Substitutions in a minibinder against a CarD-like/TRCF domain protein

The target was a CarD-like/TRCF RNAP-interacting domain-containing protein from unclassified Candidatus Saccharibacteria.

Target sequence: MLKVGQVIMYRRDVCTVKAIVKNYRDDHDYYKLAPFYDESLMIHAPMDGVDNSCRHLLSKPEIEKLISLIPTIECIDTDDRTLESIYKELYHSEKHEDLVRIIKTAYMRGEKKIEKGQKRSERDKEYFRKAEKALYSELAVVLEKSIDDTREYMVDRVAALAS

Starting minibinder: MSLEERIELMVEKFIAYLKEYAFNEDDILEEDEILNAALYGAKKAGLEEYTDIIADKVVRGSKPQKELVELLREAGEEVKEAAQ

All structures and changes in binding described here were computed, and none was measured.

1. We begin with K44→Q in helix 2 and L72→I in helix 4, which gave what was expected to be a stronger binder. Position 44 gave up its salt bridge with target D38, and neither new residue held a steady contact, so the gain had no obvious explanation. This variant became the working design.

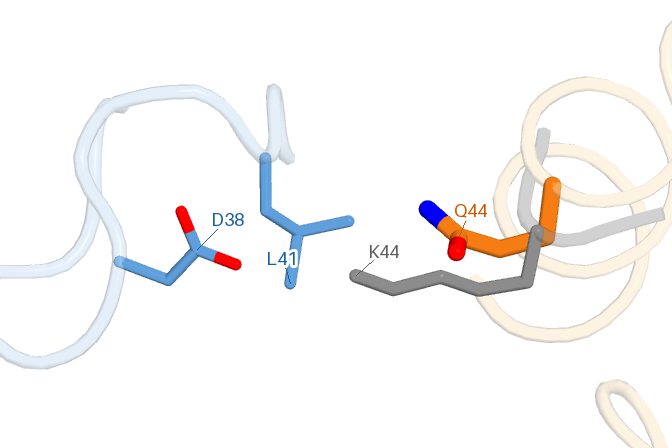
K44→Q near target D38 and L41, with the old side chain gray, the new one orange and target residues blue. These views use one predicted model apiece and draw its polar contacts as dashes; some don't hold up in repeat predictions, and the text doesn't count them.

2. With D27→E in the loop after helix 1 and L39→V in helix 2, a weaker binder was expected. The longer acid lost the salt bridge with target K88, while the shorter valine only grazed target H44, where leucine had packed. Either mismatch in reach could have mattered.

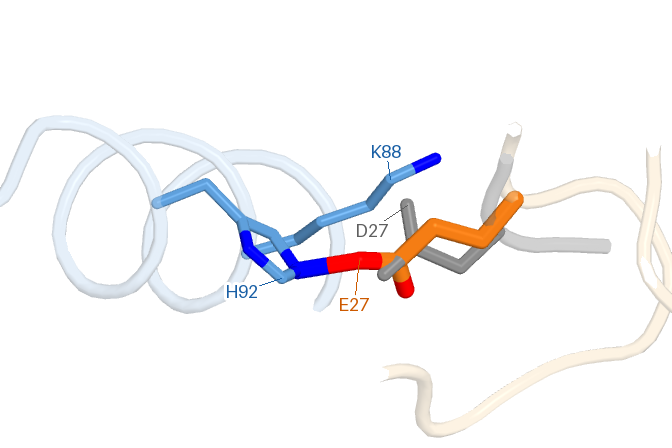
D27→E with target K88 and H92.

3. Next came Y21→R in helix 1, S62→K in a loop and R73→K in helix 4, together expected to make a stronger binder. Arginine traded tyrosine's packing and hydrogen bonds around target R11, R12 and D13 for a salt bridge with D13. That charge pairing may have helped, but it was not isolated from the lysines, which made no steady contact. All three were carried forward.

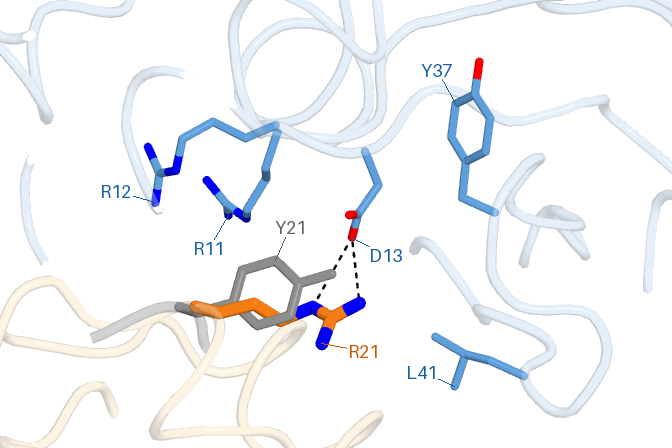
Y21→R among target R11, R12, D13, Y37 and L41.

4. L35→A and N36→M, both in helix 2, were expected to yield a much weaker binder. Leucine had packed against target R25 and Y30, and asparagine had hydrogen-bonded to the backbone of target H44. Alanine lacks that bulk and methionine that polar amide, though the variant could not be placed reliably enough to see the consequences.

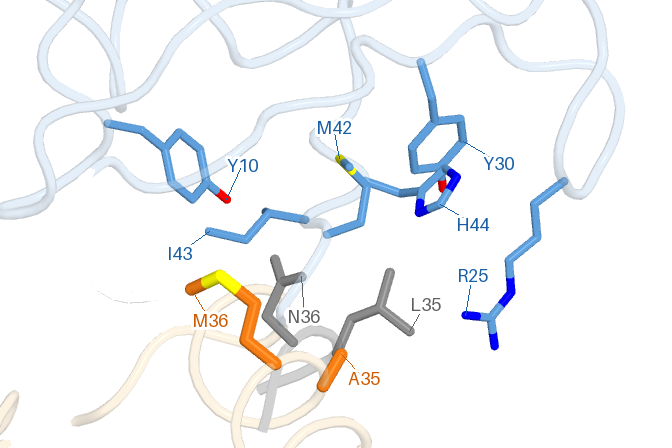
N36→M and L35→A near target Y10, R25, Y30, I43 and H44.

5. The variant with E33→F and L39→Y in helix 2 and D56→E in helix 3 was expected to be a much weaker binder. Phenylalanine only brushed target R11, where glutamate had packed, and tyrosine kept target H44 but lost Y24. The new E56 still paired with target R25 but lay near target D26, possibly adding repulsion.

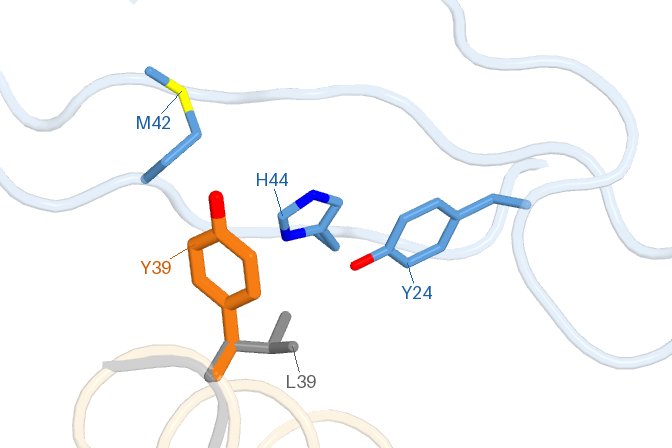
L39→Y with target Y24, M42 and H44.

6. Around the end of helix 1, Y17→F, R21→L and A22→L produced what was expected to be a weaker binder. Positions 17 and 22 kept their contacts with target L41 and K130, respectively. Leucine at 21 could not pair with target D13, and binder F23 slipped off target Y87 and K88, so the cost may have been spread along the loop.

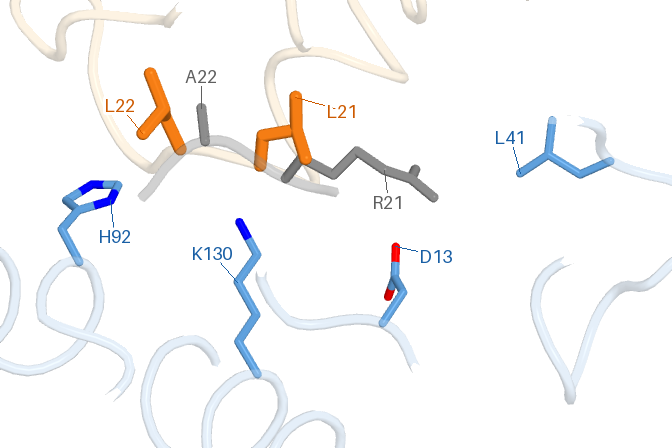
R21→L and A22→L near target D13, L41, H92 and K130.

7. For E30→D in the loop and L39→F in helix 2, the expectation was a much weaker binder. Aspartate gained a salt bridge with target R11, and phenylalanine reached target R25 as well as Y24 and H44. However, binder D32 lost its hold on target Y10, perhaps because the bulky ring shifted the helix.

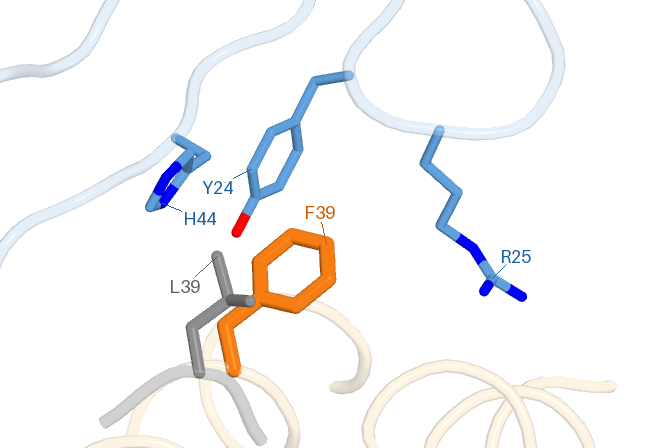
L39→F with target Y24, R25 and H44.

8. R21→A and F23→A, in helix 1 and the following loop, left an expected binder of about equal strength. The salt bridge with target D13 vanished, yet A23 still packed against target K88, Y91 and Y127, and binder N24 gained a hydrogen bond to Y127. Neither large side chain seemed indispensable, and the working design stayed.

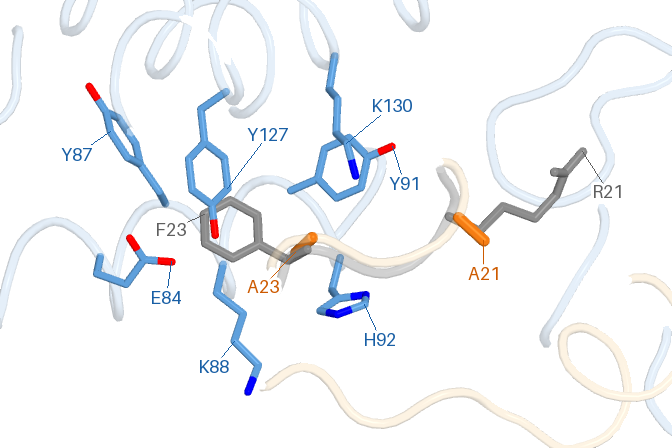
F23→A and R21→A near target Y87, K88, Y91, H92 and Y127.

9. Combining D26→N in the loop, D32→N in helix 2 and A55→F in helix 3 was expected to make a much weaker binder. Positions 26 and 55 had hardly met the target. The neutral N32 kept the hydrogen bond to target Y10 but lost the salt bridge with R11, a plausible source of the loss.

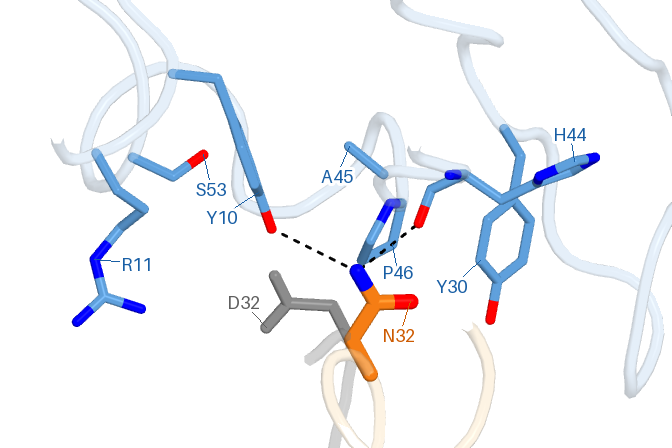
D32→N with target Y10, R11, H44 and P46.

10. With E30→Y in the loop and L39→I in helix 2, the variant was expected to be neither a stronger nor a weaker binder. Tyrosine packed against target R11 as glutamate had, and isoleucine preserved leucine's contacts with target Y24 and H44. An aliphatic side chain of the same size apparently sufficed, but the pair was not kept.

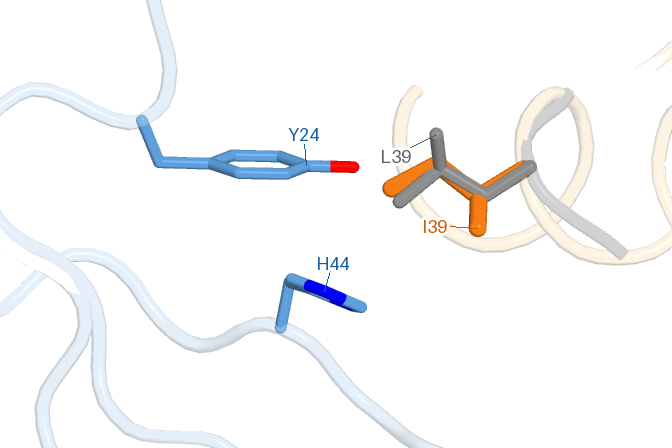
L39→I with target Y24 and H44.

11. Q65→M and E70→K, both in helix 4, were expected to give a stronger binder. Neither position held a target contact before or after, so any effect was presumably indirect. Elsewhere, binder E20 gained a salt bridge with target K130, and the backbone of binder R21 hydrogen-bonded to target H92. This became the working design.

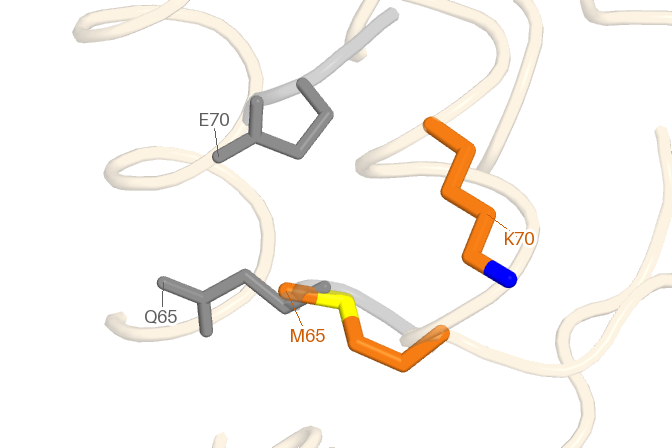
Q65→M and E70→K, with no target residue near enough to draw.

12. After E20→K in helix 1 and F23→N in the loop, a much weaker binder was expected. Glutamate had formed salt bridges with target R129, K130 and K133, whereas lysine, sharing their charge, found no steady partner. Asparagine also gave up most of the packing against target H92.

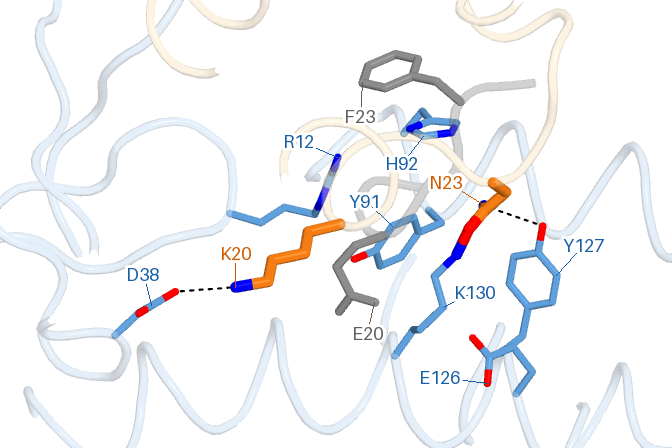
E20→K and F23→N near target Y91, H92, E126, Y127 and K130.

13. Pairing E20→K with D27→Q in the loop was also expected to make a much weaker binder. Lysine left the basic cluster for target D38, and glutamine lost the salt bridge with target K88. Together with the previous variant, this suggested that position 20 favored an acid, although it was never changed alone.

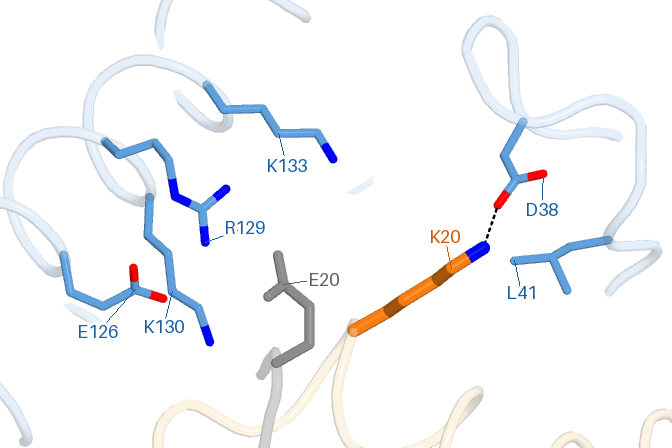
E20→K with target D38, E126, R129, K130 and K133.

14. R21→I, D27→S and E33→K, spanning helix 1 to helix 2, gave what was expected to be a much weaker binder. The old side chains had formed salt bridges with target D13, K88 and the R11–R12 pair, respectively. No dependable bound structure emerged, but lysine facing those arginines would likely be repelled.

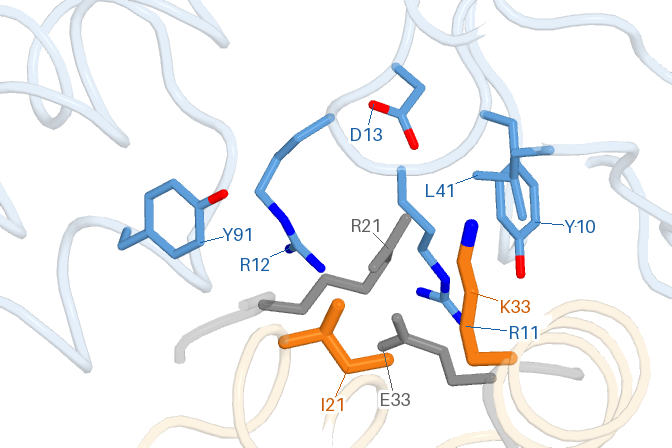
E33→K and R21→I, overlaid on the earlier design's pose, near target R11, R12 and D13.

15. The helix 2 substitutions D32→E and E33→P were expected to result in a much weaker binder. Glutamate retained aspartate's contacts with target Y10, R11 and P46. Proline lost the salt bridges with target R11 and R12 and may have disturbed the helix, making it the likelier cause.

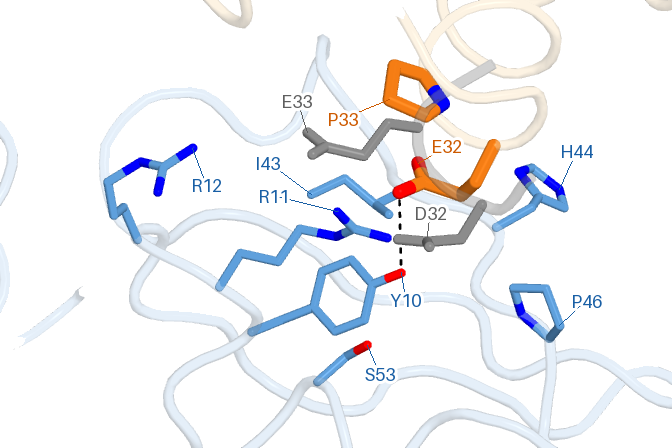
D32→E and E33→P with target Y10, R11, R12 and P46.

16. A22→R and N24→R in the loop made for an expected weaker binder. Alanine had nestled against target Y91 and Y127, whereas arginine lost that packing and approached the like-charged target R11. Position 24 lost its hydrogen bond to target K88. This basic surface seemed a poor match for added positive charge.

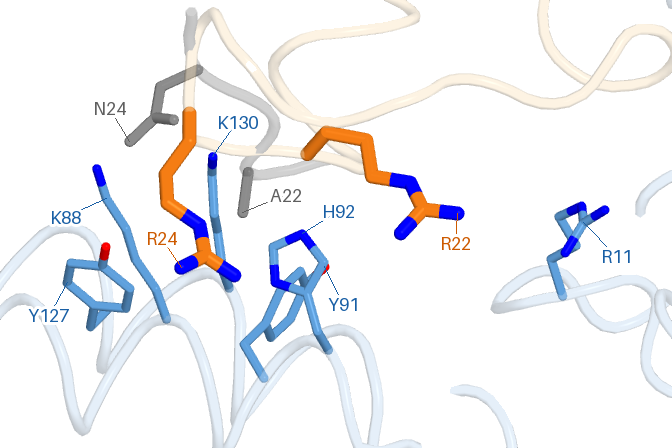
A22→R and N24→R near target R11, K88, Y91, H92 and Y127.

17. With A55→L in helix 3 and V59→S in the following loop, the variant was expected to be a weaker binder. Leucine packed more fully against target R25, which serine, like valine, only skimmed. These local contacts did not explain the outcome, although binder E20 also lost its bonds to target K130.

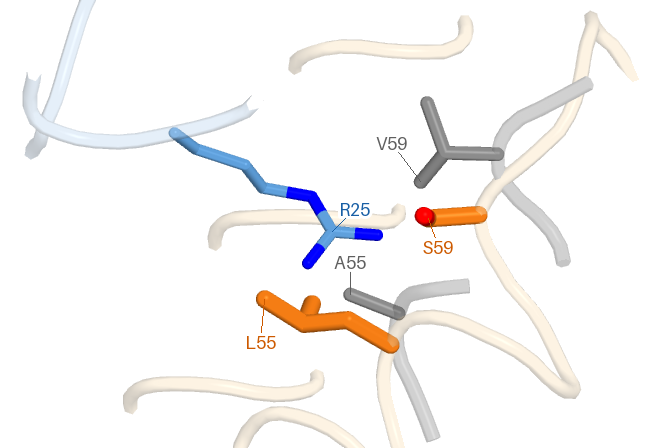
A55→L and V59→S beside target R25.

18. A weaker binder was expected from F23→W in the loop with D56→A in helix 3. Tryptophan moved from target H92 to pack against Y87, K88, Y91 and Y127, and it hydrogen-bonded to target E84 and Y127. Alanine gave up the salt bridge with target R25, and binder E20 lost its link to target K130, losses that may have outweighed the larger ring.

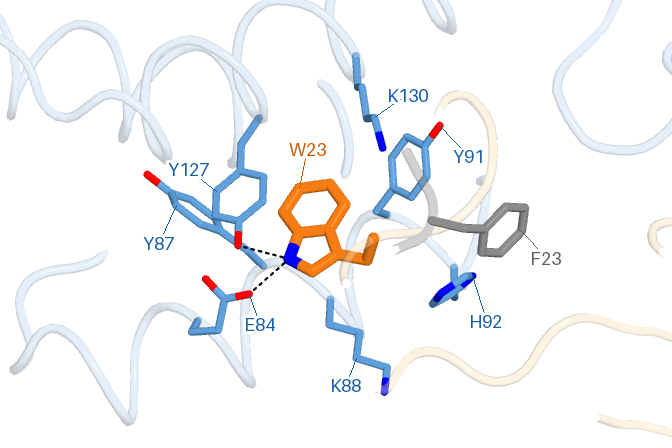
F23→W near target E84, Y87, K88, Y91 and Y127, with the old binder overlaid on the new pose.

The best design overall was variant 11, carrying Y21→R, K44→Q, S62→K, Q65→M, E70→K, L72→I and R73→K. It was expected to be a much stronger binder than the starting design, and its interface was modelled with confidence.

Final sequence: MSLEERIELMVEKFIAYLKERAFNEDDILEEDEILNAALYGAKQAGLEEYTDIIADKVVRGKKPMKELVKLIKEAGEEVKEAAQ

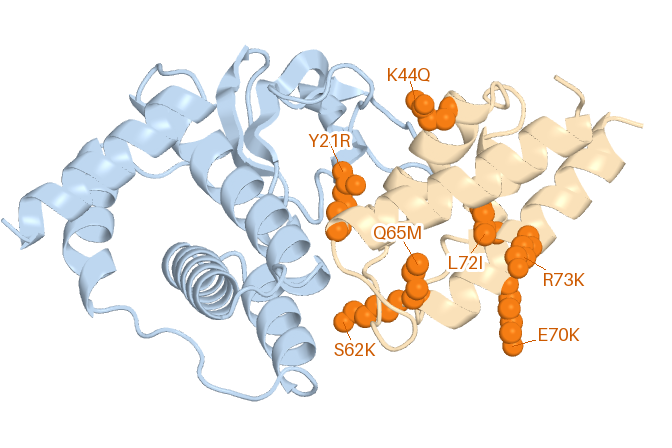
The final complex, with the target pale blue, the binder pale orange and side chains that differ from the start as orange spheres.

What did this target want? Because substitutions always came in groups, each preference is an inference. The predictions favored acids facing its basic patches: binder E20 at target R129, K130 and K133, binder D27 at K88, binder D32 and E33 at R11 and R12, and binder D56 at R25. They favored a small residue at 22 against target Y91 and Y127, and leucine or isoleucine at 39 against target H44. Binder L35 on target R25 and Y30, and binder N36 at the backbone of H44, appeared worth keeping, as did the untested Y40 on target L41. Arginine at 21 complemented target D13, though alanines at 21 and 23 were tolerated together.

The predictions disfavored positive charge at binder positions 20, 22, 24 and 33, proline at 33, removal of the interface acids, and aromatic rings or the shorter valine at 39. Added bulk at 22, 23 or 55 brought no predicted benefit, even where it increased packing.